# A minibinder for an archaeal lipoate–protein ligase

The site on this lipoate–protein ligase, from an Altiarchaeales archaeon, posed a problem of mixed chemistry. Its strands carried both positive and negative charges among hydrophobic side chains, with an acidic helix and phenylalanine-bearing loops nearby. Any polar group covered by the 86-residue binder would lose water and need a new partner. All structures and binding changes described here came from a computational model, not from experiment.

Target sequence: MEFQEVKMLSSNYKSSGGLIRIRADIQENKINDIMITGDFFIFPDSRIEEIENALEGKELNLDEIRNTIDEILKDSQSTLETEDFVNAIAGLQQEKLAE

Starting binder: RVLAEQEVEILGVRYRLTLRRSGSRYIAQLRRLDADPDDPPNPDYQSNGRPERLIEVLAPNVYRIPIDLSLEGDDYVTVPVVVTVQ

Initially, binder Arg20, Ser24 and Arg25 met the target's helical Asp45, Glu49 and Glu52, respectively, while binder strands 6 and 7 engaged target Lys14, Leu19, Arg21 and Asp39. Each mutant was made from the baseline, the best design up to that point, and compared with it.

## Strands 4, 6 and 7

Arginine in place of binder Ser47, with glutamine in place of Asn48, was predicted to leave binding about the same. Both strand 4 positions only grazed the target before and after, around its Thr37 and Gly38. Binder Tyr76 gained a hydrogen bond to target Arg21, but the baseline stood.

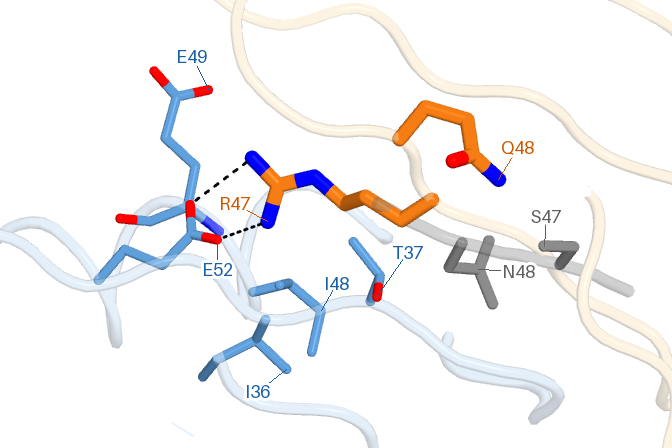
Arginine and glutamine in place of Ser47 and Asn48, with the old binder overlaid on the new pose and target Ile36, Thr37 and Glu52 drawn (old side chains gray, new orange, target blue). In every panel, a dashed line is a polar contact in that particular model; the description keeps to bonds found in a majority of the models.

With arginine in place of binder Asp68 and tryptophan in place of Tyr76, the mutant was far less likely to bind, by the model, and was dropped. Both original residues had rested against target Leu19, and Asp68 had formed a salt bridge with target Arg21. The mutant could not be placed reliably. Facing one arginine with another was a plausible cause, though the two mutations were not separated here.

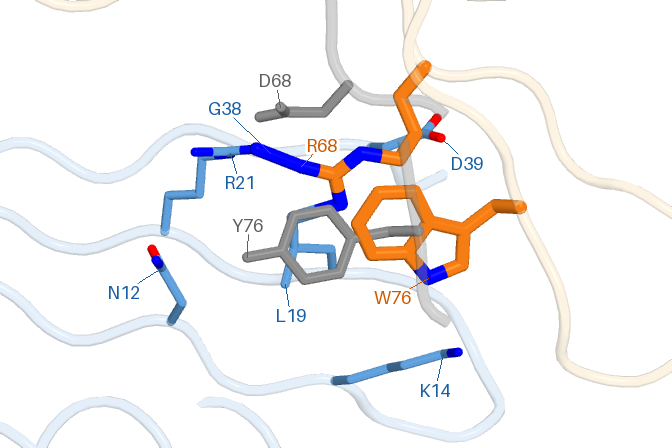
Arginine and tryptophan in place of Asp68 and Tyr76, with target Asn12, Leu19 and Arg21.

Isoleucine in place of binder Leu69 and histidine in place of Ser70, both on strand 6, were predicted to weaken binding and were not kept. Leu69 had merely brushed target Asp39, whereas Ser70 had hydrogen-bonded to it through backbone and side chain. No dependable pose emerged; perhaps a ring could not fit where the small hydroxyl had.

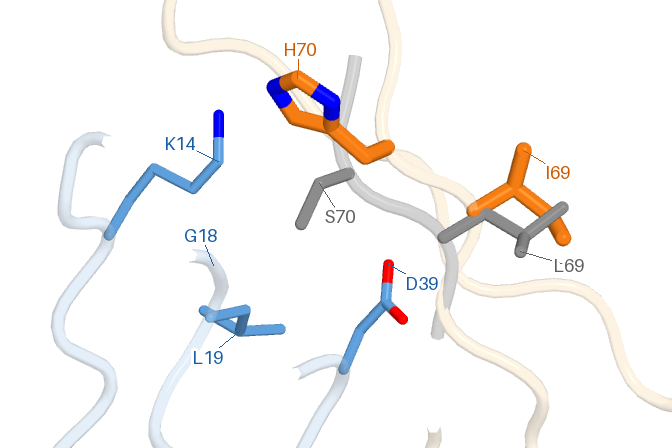
Isoleucine and histidine in place of Leu69 and Ser70, overlaid on the earlier pose beside target Leu19 and Asp39.

Asparagine in place of binder Arg50 was predicted to strengthen binding, and this mutant became the baseline. The strand 4 arginine had made no lasting contact, and the asparagine only skimmed target Thr37. Binder Asp68, however, gained a hydrogen bond to the backbone of target Gly38. Removing a long, charged side chain may have let the surfaces settle together.

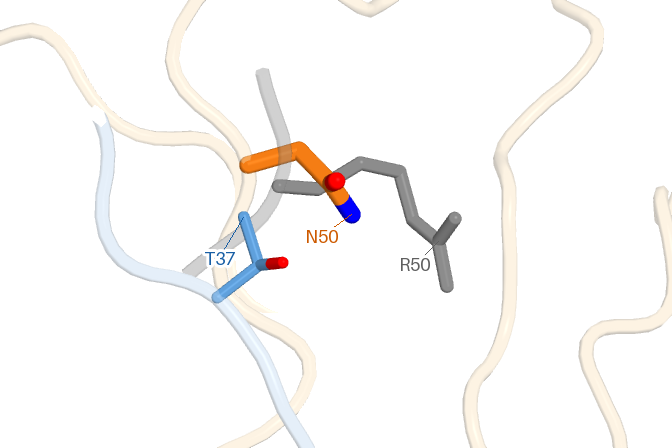
Asparagine in place of Arg50, with target Thr37.

## The polar contacts and their neighbors

Leucine in place of both binder Arg20 and Arg53 made a mutant less likely to bind, by the model, so the arginines stayed. Arg20, on strand 2, had paired with target Asp45. Arg53, in a loop, had paired with target Asp33 and lain against Met35. Neither leucine held a contact, and the bond from binder Asp68 to target Gly38 vanished. The lost salt bridges offered a likely explanation, although their shares were unknown.

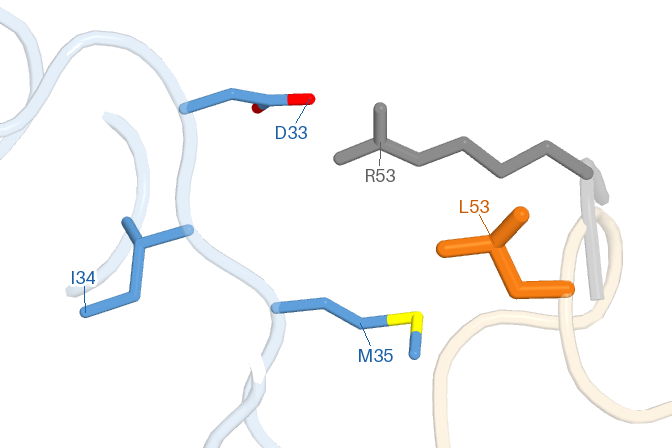
Leucine in place of Arg53, with target Asp33, Ile34 and Met35.

Predicted binding hardly moved with methionine in place of binder Ser47 and glutamate in place of Gly73, and neither was adopted. In this baseline, Ser47 had shared a backbone hydrogen bond with target Phe40, which the methionine only brushed. Loop position 73 kept its bond to target Lys14, consistent with a contact that used the binder's main chain.

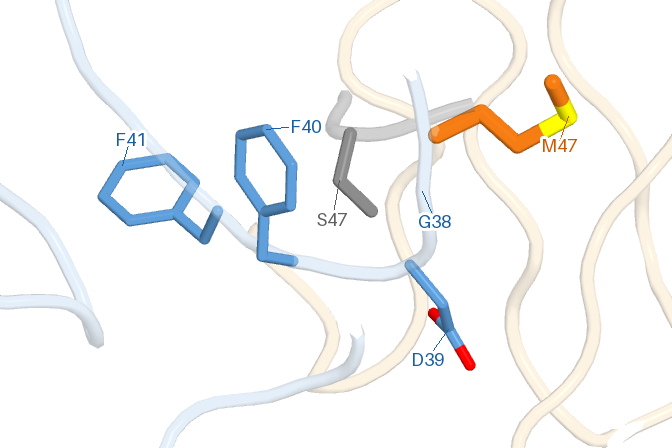
Methionine in place of Ser47, with target Gly38, Asp39 and Phe40.

Lysine in place of binder Ser22, together with histidine in place of Asp68, was predicted to weaken binding greatly. Ser22, on strand 2, had hydrogen-bonded to target Asp45, while Asp68 had engaged target Leu19, Arg21 and Gly38. The mutant had no trustworthy pose and was discarded. Like the earlier arginine, histidine removed the negative charge opposite target Arg21, but again a second mutation clouded the cause.

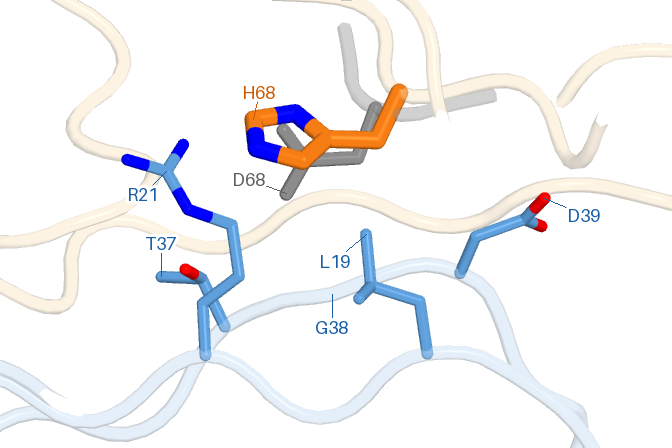
Histidine in place of Asp68, overlaid on the earlier pose beside target Leu19, Arg21 and Gly38.

The mutant with aspartate in place of binder Arg25 and phenylalanine in place of Leu54 was much less likely to bind, by the model, and was set aside. From strand 3, Arg25 had reached the target's Ile36 backbone, Ile48 side chain and Glu52 carboxylate. Loop residue Leu54 had leaned on target Arg23 and Met35. With the new pose uncertain, repulsion from target Glu52 and crowding by the ring both remained possible.

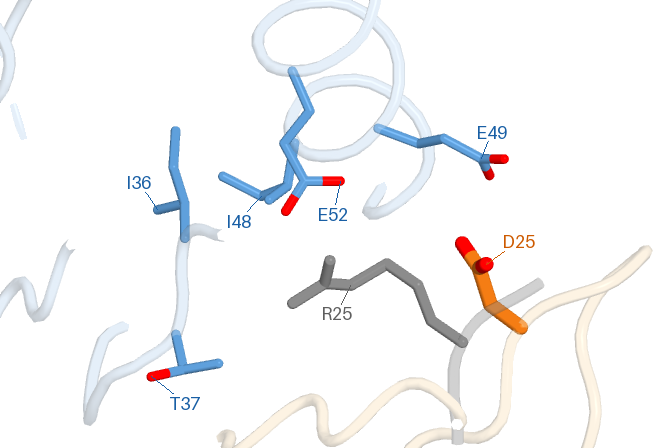
Aspartate in place of Arg25, overlaid on the earlier pose beside target Ile36, Ile48 and Glu52.

## Around the target's strands and Phe40 loop

Threonine in place of binder Gly49, with tryptophan in place of Asp75, was predicted to strengthen binding, and both entered the baseline. The glycine had only grazed target Ile36 and Thr37. Threonine nestled against target Thr37 and Phe40 and made a backbone hydrogen bond with Gly38. Binder Gln46 also came to rest on target Phe40, while binder Asp68 lost its bond to target Gly38. Position 75, on strand 7, kept its backbone bond to target Lys14. Threonine favors strands and may have firmed up strand 4, but it was not tested alone.

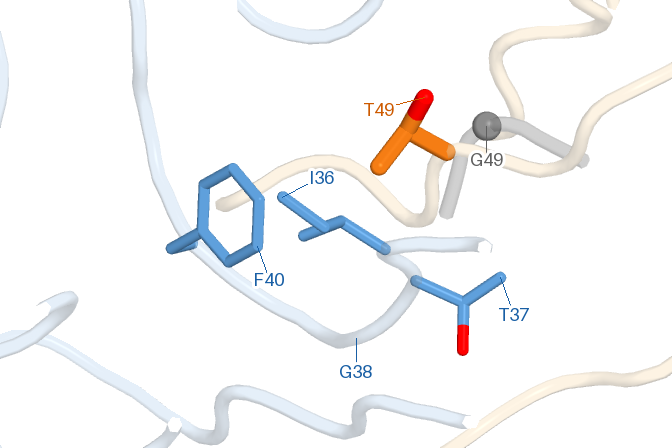
Threonine in place of Gly49, with target Thr37, Gly38 and Phe40.

Tryptophan in place of binder Tyr76, now alone, made no appreciable difference to predicted binding, and tyrosine stayed. The larger ring still covered target Asn12 and Leu19 but lost the hydrogen bond to Asn12, while binder Asp68 regained its bond to target Gly38. This tolerance suggested that arginine at 68 had caused the earlier paired setback, although the baseline had since changed.

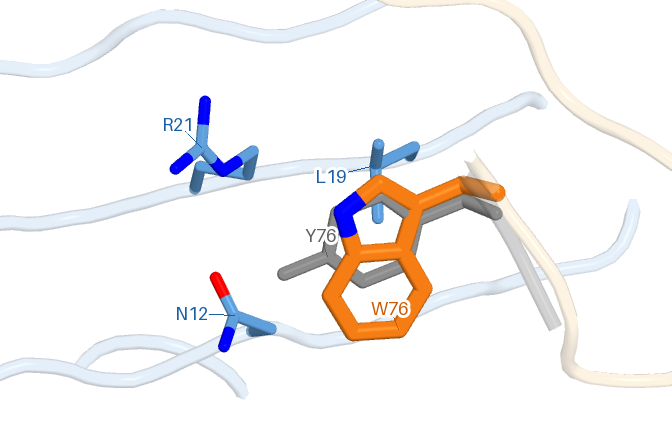
Tryptophan in place of Tyr76, with target Asn12, Leu19 and Arg21.

Proline in place of binder Tyr45 was predicted to weaken binding sharply and was rejected. The tyrosine had no persistent target contact, yet the mutant could not be docked with any certainty. Proline lacks a backbone NH and restricts the chain, so it may have distorted strand 4.

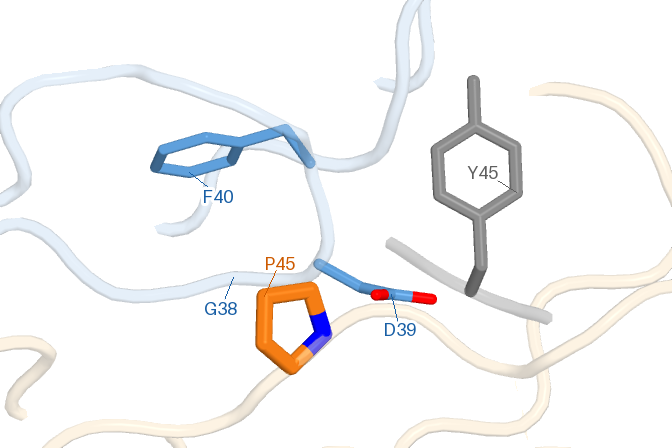
Proline in place of Tyr45, overlaid on the earlier pose beside target Gly38, Asp39 and Phe40.

Glutamate in place of binder Ser47 left the mutant far less likely to bind, by the model, so the baseline held. Serine had made the backbone bond with target Phe40; the mutant had no reliable pose. Repulsion from target Asp39 or Asp45 was conceivable in this setting, but no contacts established it.

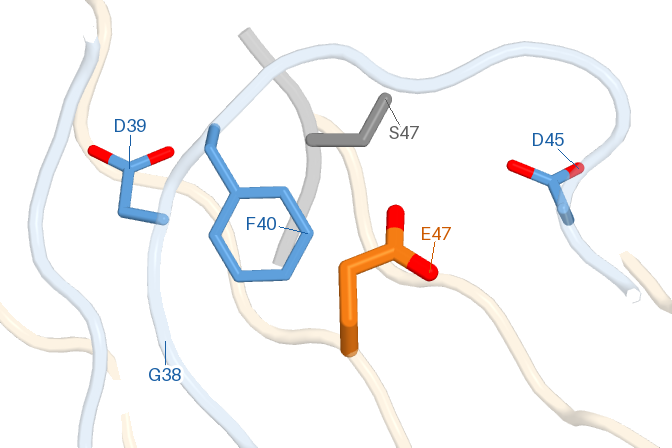
Glutamate in place of Ser47, overlaid on the earlier pose beside target Asp39, Phe40 and Asp45.

Asparagine in place of binder Asp44 was also predicted to weaken binding greatly and was not retained. The loop aspartate had held no target contact, and asparagine just brushed target Asp39. Binder Thr49 slipped off target Thr37, but the contacts did little to explain so large an effect.

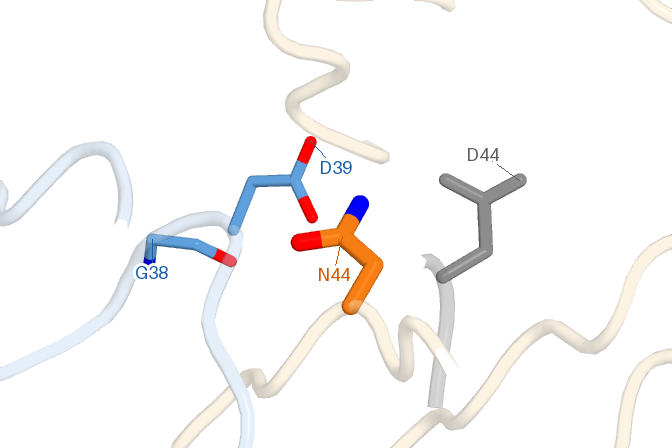
Asparagine in place of Asp44, with the old binder overlaid on the new pose and target Gly38 and Asp39 drawn.

## The helix contact and strand 4

With phenylalanine in place of binder Arg25, binding was predicted to weaken drastically, and arginine was kept. The ring lay against target Glu49 and Glu52 but could replace neither the salt bridge to Glu52 nor the hydrogen bond to the Ile36 backbone. Binder Gln46 and Thr49 left target Phe40, and Thr49 also left Thr37. New contacts from binder Asp68 and Ser70 to target Arg21 and Leu19 did not compensate. This single mutation suggested that position 25 needed charge and hydrogen bonding as well as bulk.

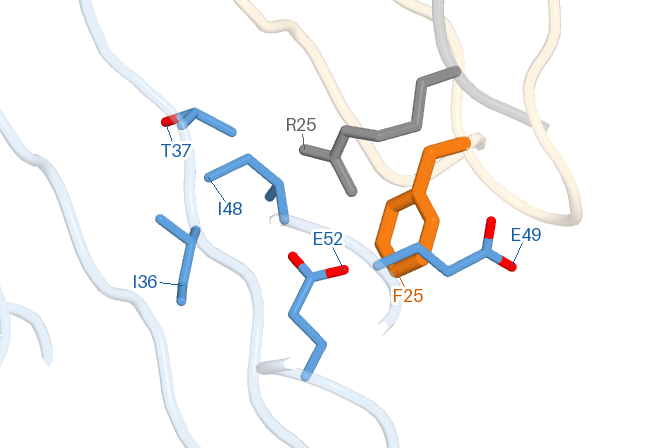
Phenylalanine in place of Arg25, with target Ile36, Ile48, Glu49 and Glu52.

Tyrosine in place of binder Gln46, combined with glutamate in place of Ser47, made the mutant more likely to bind, by the model, and it became the baseline. Where glutamine had touched target Phe40, tyrosine lay against Asp39. Glu47 preserved the backbone bond with target Phe40, and binder Ser22 regained its hydrogen bond to target Asp45. Since glutamate alone had fared so poorly on the same baseline, its effect evidently depended on its neighbor. Tyrosine may have steadied the strand, though it was never tried alone.

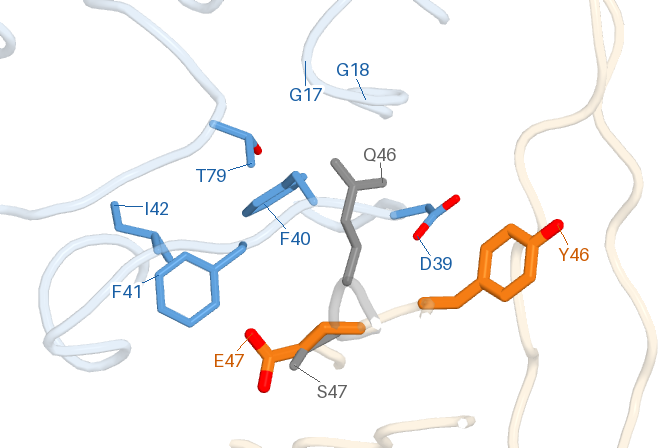
Tyrosine and glutamate in place of Gln46 and Ser47, with target Asp39, Phe40 and Phe41.

Proline in place of binder Tyr45 and phenylalanine in place of Ile65 were predicted to weaken binding severely and were dropped. Tyr45 had by now been grazing target Phe41, while Ile65, on strand 6, had made no regular contact. No credible pose resulted, as with proline alone.

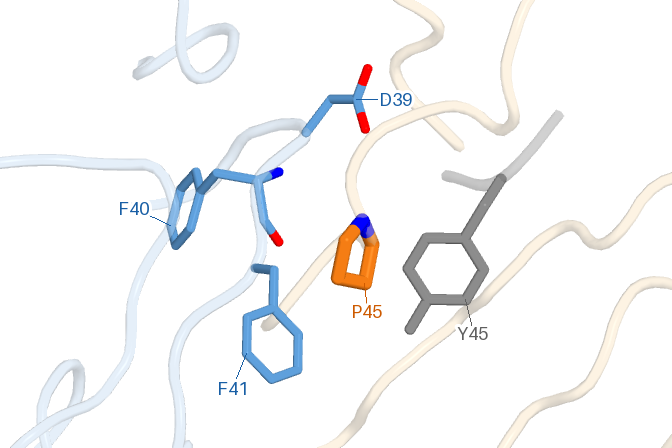
Proline in place of Tyr45, overlaid on the earlier pose beside target Asp39, Phe40 and Phe41.

Asparagine in place of binder Asp44 plus proline in place of Tyr45 gave a mutant far less likely to bind, by the model, and the baseline remained. Asn44 skimmed target Gly17 and Thr79, which aspartate had not, and Pro45 skimmed target Phe40 as well as Phe41. These faint contacts explained little, but each mutation had already been unfavorable separately.

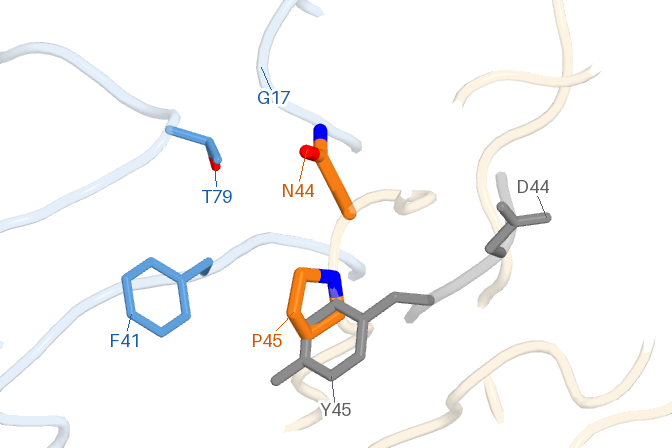
Asparagine and proline in place of Asp44 and Tyr45, with target Gly17, Phe41 and Thr79.

Proline in place of binder Tyr45, paired with glycine in place of Ala59, was predicted to weaken binding greatly and was not carried forward. Ala59, on strand 5, had no stable target contact, and the mutant's placement was uncertain. Both substitutions can destabilize strands, although the proline by itself might have sufficed.

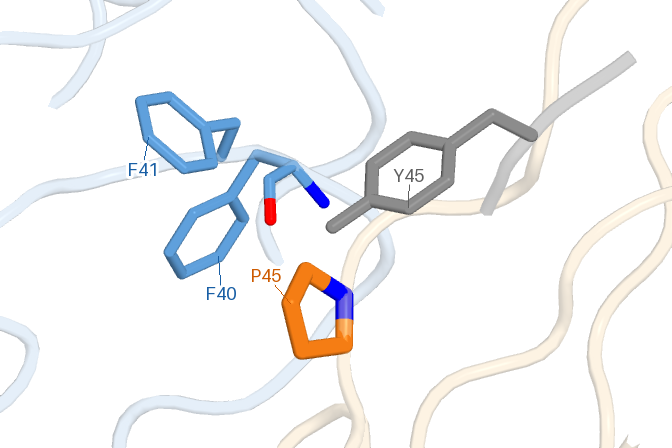
Proline in place of Tyr45, overlaid on the earlier pose beside target Phe40 and Phe41.

## The whole interface

The best design carried Tyr46, Glu47, Thr49, Asn50 and Trp75. It was far more likely to bind than the starting binder, by the model, and its interface was predicted with confidence.

Final binder: RVLAEQEVEILGVRYRLTLRRSGSRYIAQLRRLDADPDDPPNPDYYENTNPERLIEVLAPNVYRIPIDLSLEGDWYVTVPVVVTVQ

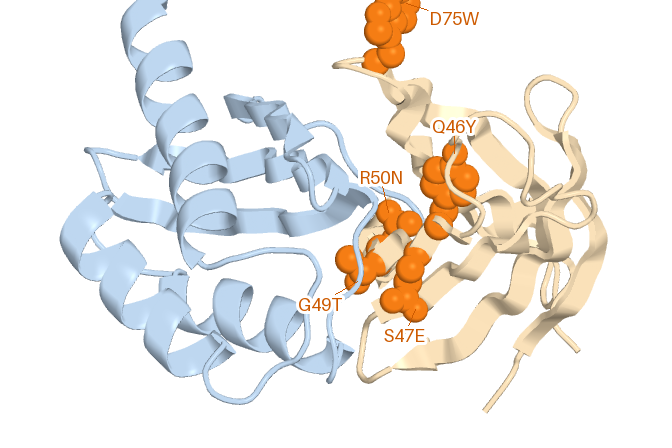
The final complex, with the target pale blue, the binder pale orange and the side chains that differ from the start as orange spheres.

The predictions favored long, positive side chains opposite the target's acids: binder Arg25 at Glu52, the best-supported case, along with Arg20 at Asp45 and Arg53 at Asp33. They also favored a carboxylate at binder position 68 facing target Arg21, small hydroxyls at 22 and 70 for target Asp45 and Asp39, and an aromatic ring at 76 over target Leu19. Binder positions 71, 73 and 75 held target Lys14 through their backbones, and side-chain changes at the latter two preserved those bonds.

Along strand 4, the model preferred tyrosine at 46 together with glutamate at 47, threonine at 49 against target Phe40, and asparagine over arginine at 50. It disfavored proline at 45, asparagine at 44, glutamate at 47 without its tyrosine neighbor, and every mutant that removed a charge from the binder's salt bridges to the target.